# Side-chain swaps in a nanobody against 7,8-dihydroneopterin aldolase

Target, bacterial 7,8-dihydroneopterin aldolase: MAIDQIHIKDLLLRTIIGVNEDERHNKQDVVINITLYTDHTAAAASDDIANTINYKTIAKQTIKLVEESQFYLVEKMALEIVNLCLADPRVERAVVTVEKPGALRFTRSVGVTIDRTRADIGLTGTSA

Starting nanobody, numbered sequentially along the chain: EVQLVESGGGLVQAGGSLRLSCVASGIIISGSMIAWYRQPPGNERDWVATIFRGYTIYADSVKGRFTVSRDNAKNTLYLQMNSLEPEDTATYYCWDENGAIWGQGTLVTVSS

Predicted complex (target, then binder):
Amino acid sequence: MAIDQIHIKDLLLRTIIGVNEDERHNKQDVVINITLYTDHTAAAASDDIANTINYKTIAKQTIKLVEESQFYLVEKMALEIVNLCLADPRVERAVVTVEKPGALRFTRSVGVTIDRTRADIGLTGTSA
Amino acid sequence: EVQLVESGGGLVQAGGSLRLSCVASGIIISGSMIAWYRQPPGNERDWVATIFRGYTIYADSVKGRFTVSRDNAKNTLYLQMNSLEPEDTATYYCWDENGAIWGQGTLVTVSS
């Protein structure tokens, strides 16, 4: 039902990411794009900040998570950011793209997009 | 096999403090997205706070008054509630987002 969107575009950060030995010791640029799907109806009707997602908090926590991380896979980084977004139950769906500019010759960037809803949080993928 | 058990509820005067505990078994709290919810008498459950990887997010109504923390050795989540008001009266539940599991709840009554 949530079709309204909040965008955090082109968040440029530096962190440790990748499996290669030089990547484990040298920070790289990553470019992050986040789209949060929510229902803006109450916030738009009331002009009340209490009725909207605090995207500044999500952005600050994303920066901290990424800059402090040492992930091997961009897929894992993107999934962690998605879950951070979904920690606010007002976020019904989050789409996160993580790109490594210049990571592969002859391309501008290589990256992944992870797209999850609240229902997807409960899907762990492996049985106990 | 997965259980969440809340405790620490009780009767407290307005302006007082209370600390709730949520003891988990069958899951490891540090690897989970865990939330506190509350259900005031006769009302729906309201979100209170969520912890994920040490990042915490609070509902606006409790921000600055409530703090979530955890003790990984005891596999326990805490909710420290300060400056309590009568509208904080509710049954408090912890909720595991990953496994979709509720605890049984602990009642907090705040008297004026």

All structures and binding changes here come from a computational model, not from measurement.

## Variant 1

Swapping F to G at position 52, R to L at 53 and N to T at 98 is predicted to diminish binding sharply, leaving no reliable pose. In the starting design, CDR2's F52 rests against the target's helical N83 and L84, while R53 forms a salt bridge with target E80. Glycine cannot supply that packing, nor leucine the charge.

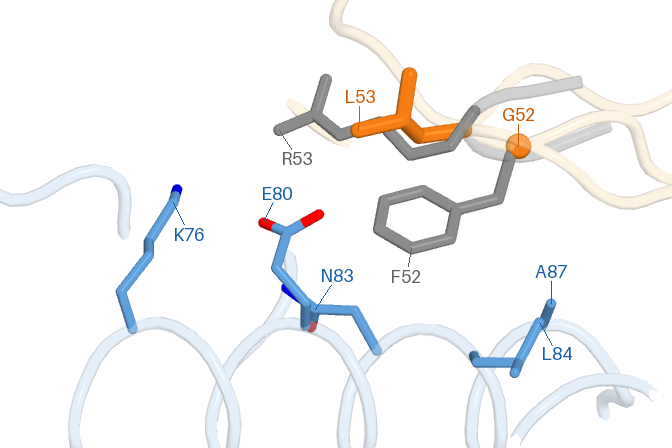
R53L and F52G near target E80, N83 and L84, overlaid on the earlier pose, with old side chains gray, new ones orange and target residues blue. In every panel, a dashed line is a polar contact in that particular model; the discussion ignores those that don't recur across predictions.

## Variant 2

M to Y at position 33, R to K at 53 and I to N at 57 are together predicted to diminish binding greatly. The model cannot place this variant with confidence. CDR1's flexible M33 normally fits against target N83, A87 and I121, where a rigid ring may be harder to accommodate.

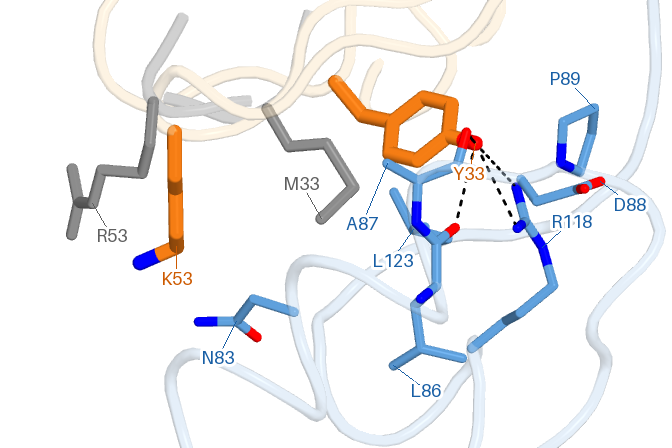
M33Y and R53K with target N83, L86 and A87.

## Variant 3

With T to Q at position 50, T to D at 56 and N to S at 98, predicted binding diminishes steeply and the pose becomes uncertain. All three original residues make hydrogen bonds: T50 to the backbone of target A87, T56 through its own backbone to Q61, and N98 to the backbone of I121. Different side-chain lengths could upset that geometry.

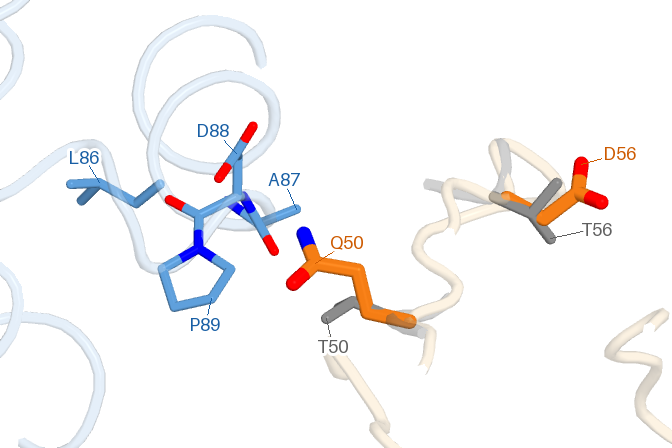
T50Q and T56D near target A87 and D88, superposed on the earlier pose.

## Variant 4

Changing M to V at position 33, F to T at 52 and Y to V at 55 is predicted to diminish binding severely, and no dependable pose emerges. CDR2's Y55 spans target Q61, K64, L65 and L84. Three short, branched replacements probably leave much of the helical surface uncovered.

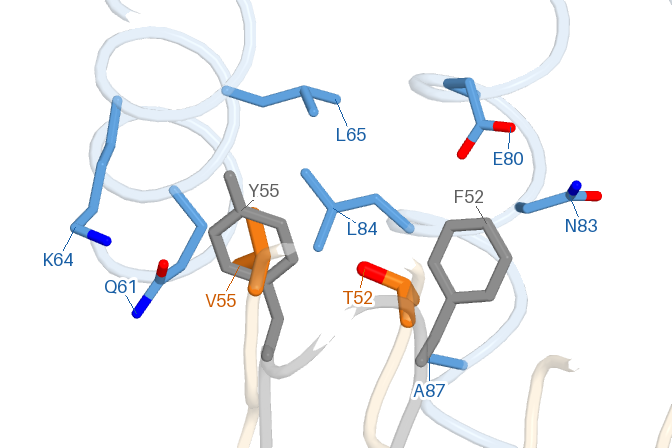
Y55V and F52T with target Q61, L65 and L84.

## Variant 5

This variant takes M to R at position 33, R to Y at 53 and I to V at 57, and is predicted to diminish binding heavily. Its placement is unresolved, but it puts a charge where the binder met the nonpolar target residues A87 and I121, and removes the one that paired with E80.

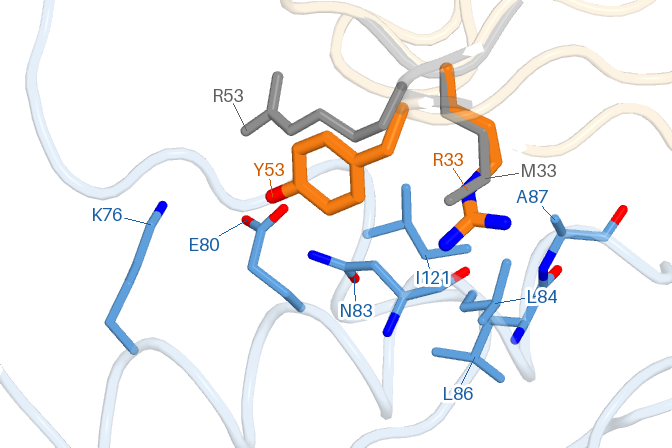
M33R and R53Y near target E80, A87 and I121, shown on the earlier pose.

## Variant 6

F to L at position 52, Y to V at 55 and E to D at 97 are predicted to diminish binding substantially. The nanobody docks differently, with L52 moving to target L65 and E80, and V55 falling short of L84. In CDR3, the shorter D97 hydrogen-bonds to target N83, giving up the salt bridge with R118.

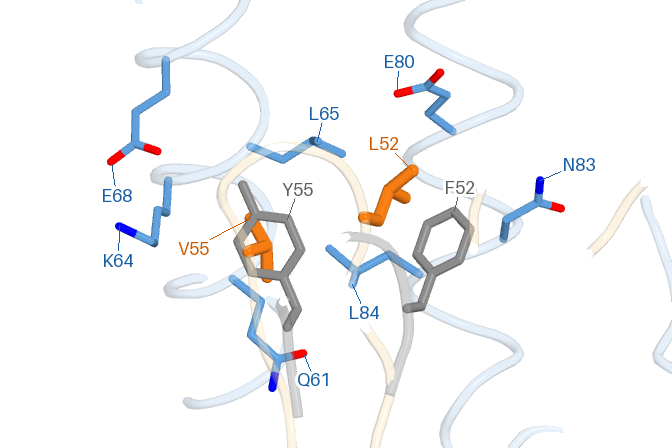
Y55V and F52L with target L65, E80 and L84.

## Variant 7

Swapping F to M at position 52, Y to R at 55 and N to I at 98 is predicted to diminish binding markedly. No convincing pose remains. Both rings that touched target L84 become flexible chains, suggesting that size alone may not replace their flat surfaces.

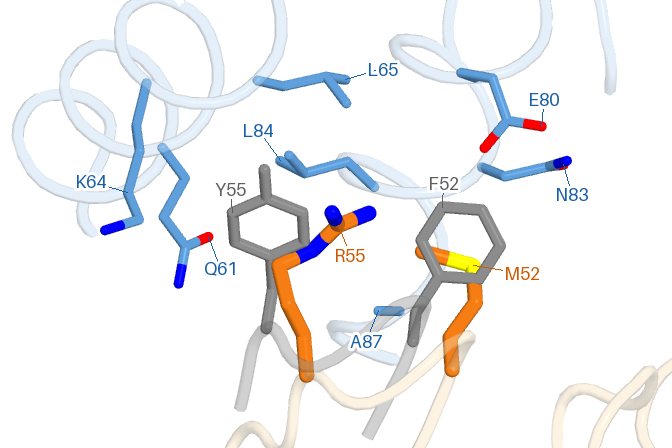
Y55R and F52M with target K64, N83 and L84.

## Variant 8

The swaps R to Y at position 53, Y to G at 55 and I to F at 57 greatly diminish predicted binding, and the docking is uncertain. Glycine strips away the binder's broad contact around target L65, while a bulky ring may crowd A87 and D88, where the binder's I57 sat.

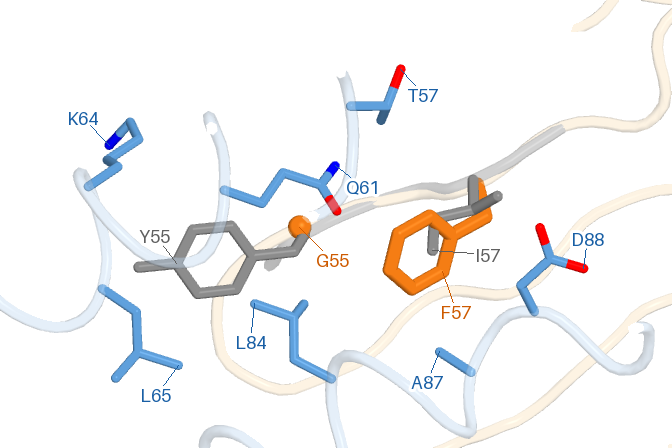
I57F and Y55G near target L65, A87 and D88, placed on the earlier pose.

## Variant 9

I to L at position 57, E to D at 97 and N to Q at 98 are predicted to diminish binding drastically, with no trustworthy pose. Each swap preserves chemical character, so the contacts with target A87, R118 and I121 may depend on exact shape and reach.

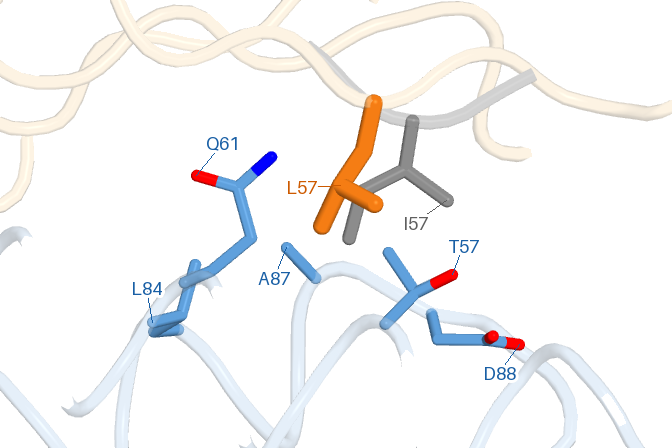
I57L with target L84, A87 and D88.

## Variant 10

Taking T to Y at position 50, R to Y at 53 and I to N at 57 is predicted to diminish binding strongly. The complex is poorly defined. The binder's small T50 both packs against and hydrogen-bonds to target A87, a close fit that tyrosine probably cannot reproduce.

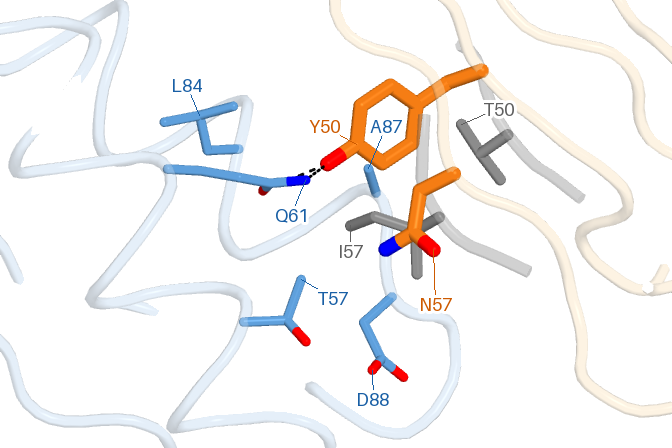
I57N and T50Y with target A87 and D88.

## Variant 11

With T to N at position 50, Y to F at 55 and N to I at 98, the model predicts greatly diminished binding and settles on no firm pose. Position 55 keeps its ring, but the hydrogen bonds to the target backbone at A87, L65 and I121 are all put at risk. No single swap can be blamed.

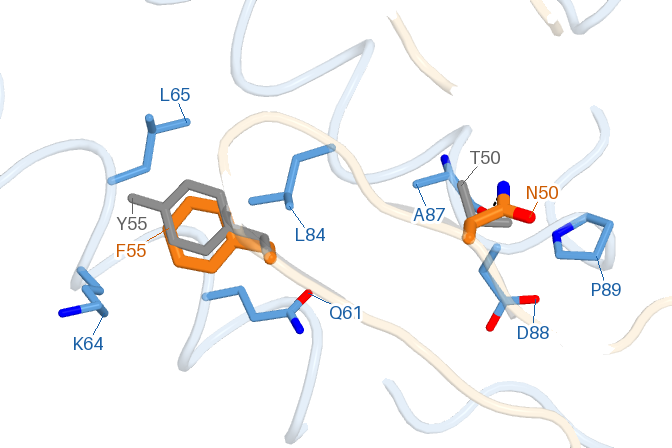
Y55F and T50N with target L65, L84 and A87.

## Variant 12

T to N at position 50, F to S at 52 and I to P at 57 are predicted to diminish binding steeply, again without a reliable pose. These CDR2 residues covered the target's N83, L84, A87 and D88. Serine offers little packing, and proline may distort the binder's backbone.

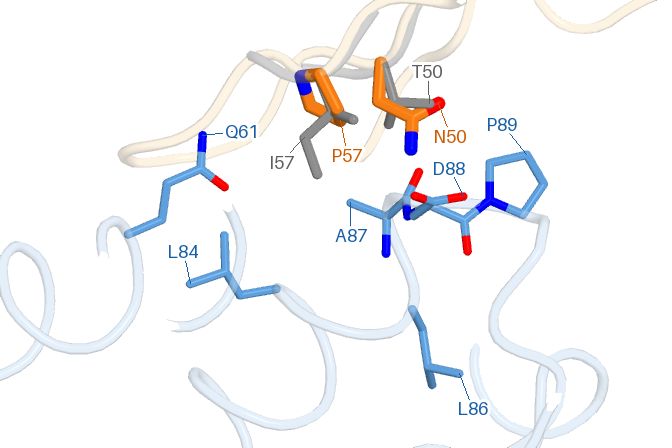
I57P and T50N near target A87 and D88, overlaid on the earlier pose.

## Variant 13

Changing Y to N at position 55, I to F at 57 and E to Y at 97 is predicted to diminish binding severely. The pose is unclear, but the binder gives up both its ring against target L65 and its charge opposite R118. The starting sequence remains the best design so far.

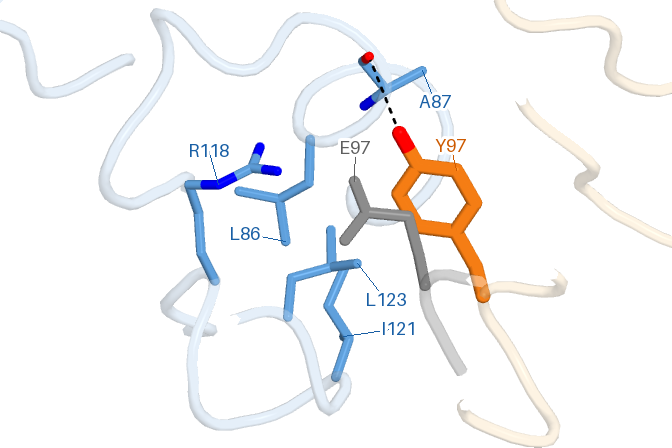
E97Y with target L86, R118 and I121.

## Variant 14

Swapping G to D at position 54, E to Q at 97 and N to F at 98 is predicted to boost binding. Where the glycine made no steady contact, D54 forms a salt bridge with target K64, despite the nearby negative E68. Q97 trades the R118 salt bridge for packing against I121, and F98 trades the hydrogen bond to I121 for packing against N83.

The pose shifts, moving binder R53 onto target L65, and Y55 from K64 and L65 toward target T57 and A87. The added packing and new ion pair plausibly outweigh the lost bonds. All three swaps carry forward.

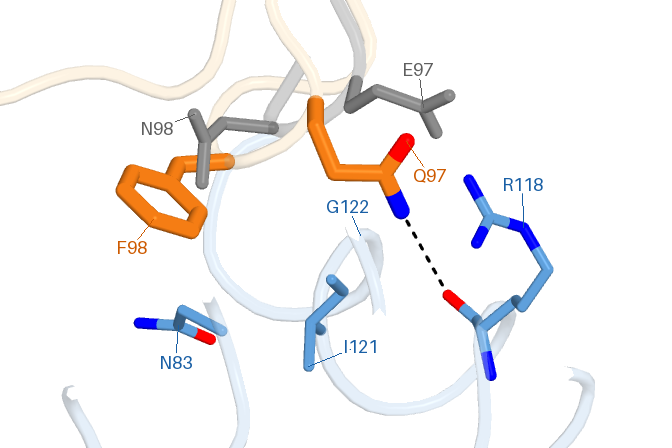
N98F and E97Q with target N83, R118 and I121.

## Variant 15

Y to F at position 55, I to V at 57 and G to R at 99 are predicted to boost binding over variant 14. As the pose adjusts, F55 regains target K64 and L65 while keeping Q61 and L84. V57 still meets target D88, and R99 only grazes I121.

The binder's D54 loses its salt bridge, but framework W47 and D60 gain contacts with target D88 and A50, and Q97 hydrogen-bonds to the backbone of L86. The benefit may lie in this overall reseating, since the same swaps at 55 and 57 accompanied losses in variants 11 and 5. This becomes the best design so far.

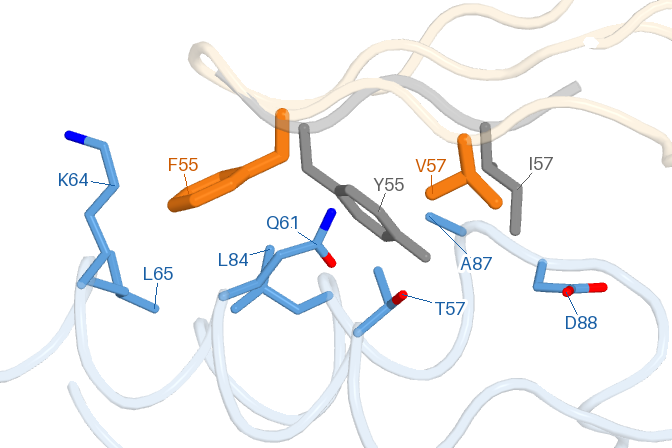
Y55F and I57V with target K64, L65, L84 and D88.

## Variant 16

Swapping G to E at position 31, F to L at 98 and R to N at 99 is predicted to diminish binding sharply against variant 15. There, F98 lies against target N83 and loop residues T124 and G125, with a backbone hydrogen bond to G122. L98 merely brushes N83 and I121, and Q97 loses a hydrogen bond to target R118. Neither E31 nor N99 makes steady contact, so losing the ring is the likeliest cause.

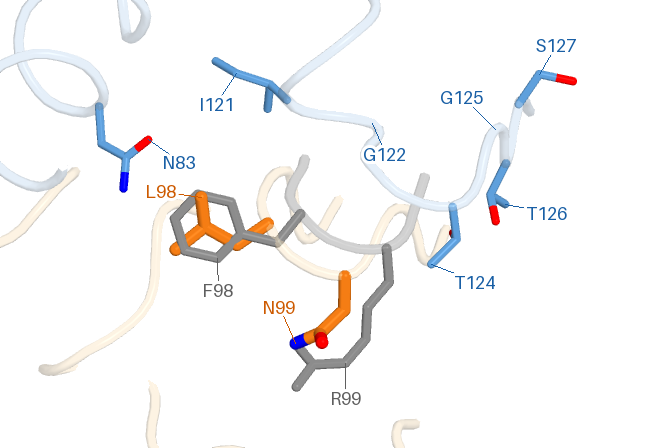
F98L and R99N with target N83, G122, T124 and G125.

## Variant 17

F to H at position 52, T to S at 56 and F to N at 98 are predicted to diminish binding greatly relative to variant 15. H52 exchanges packing on target N83 and L84 for a hydrogen bond to E80, S56 bonds through its backbone to Q61, and N98 only skims the target loop. The pose shifts, and binder V57 and D60 lose their contacts. The new polar bonds apparently cannot replace the phenylalanine packing.

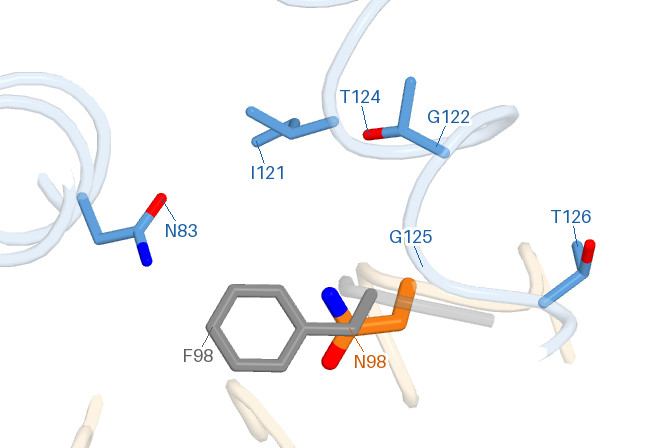
F98N with target N83, I121, G122 and T126.

## What this target wants from a binder

Variant 15 is the best design overall, with a confidently modelled interface and a large predicted boost in binding over the start: EVQLVESGGGLVQAGGSLRLSCVASGIIISGSMIAWYRQPPGNERDWVATIFRDFTVYADSVKGRFTVSRDNAKNTLYLQMNSLEPEDTATYYCWDQFRAIWGQGTLVTVSS

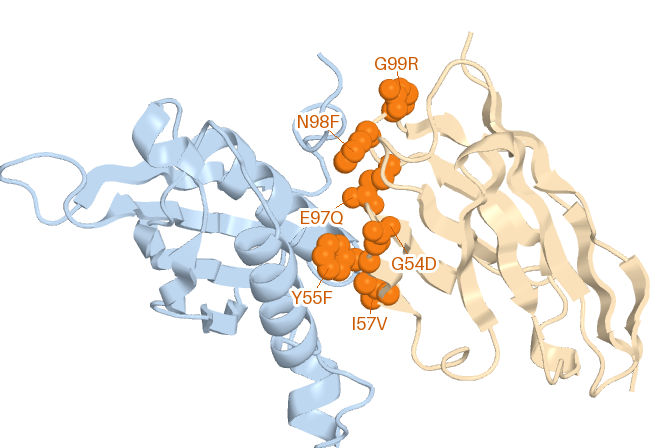
The final complex, with the target pale blue, the binder pale orange and side chains that differ from the start as orange spheres.

The predictions favor aromatic rings at three binder positions: F52 on target N83 and L84, F55 across Q61, K64, L65 and L84, and F98 between N83 and the G122–G125 loop. Position 55 does not need a hydroxyl.

Around these rings, the model favors flexible M33 and small T50 against target A87, compact V57 beside D88, and framework W47 on D88 and P89. Binder R53 and D60 supply salt bridges to target E80 and R90, while neutral Q97 hydrogen-bonds to R118 and the L86 backbone. D54 and R99 are retained without a clear role at the final interface.

The predictions argue against shrinking the rings or replacing them with polar residues, enlarging positions 50 and 57, and replacing M33 or R53. Because every variant combines three swaps, these preferences are inferred from groups of changes, and none is established for one position alone.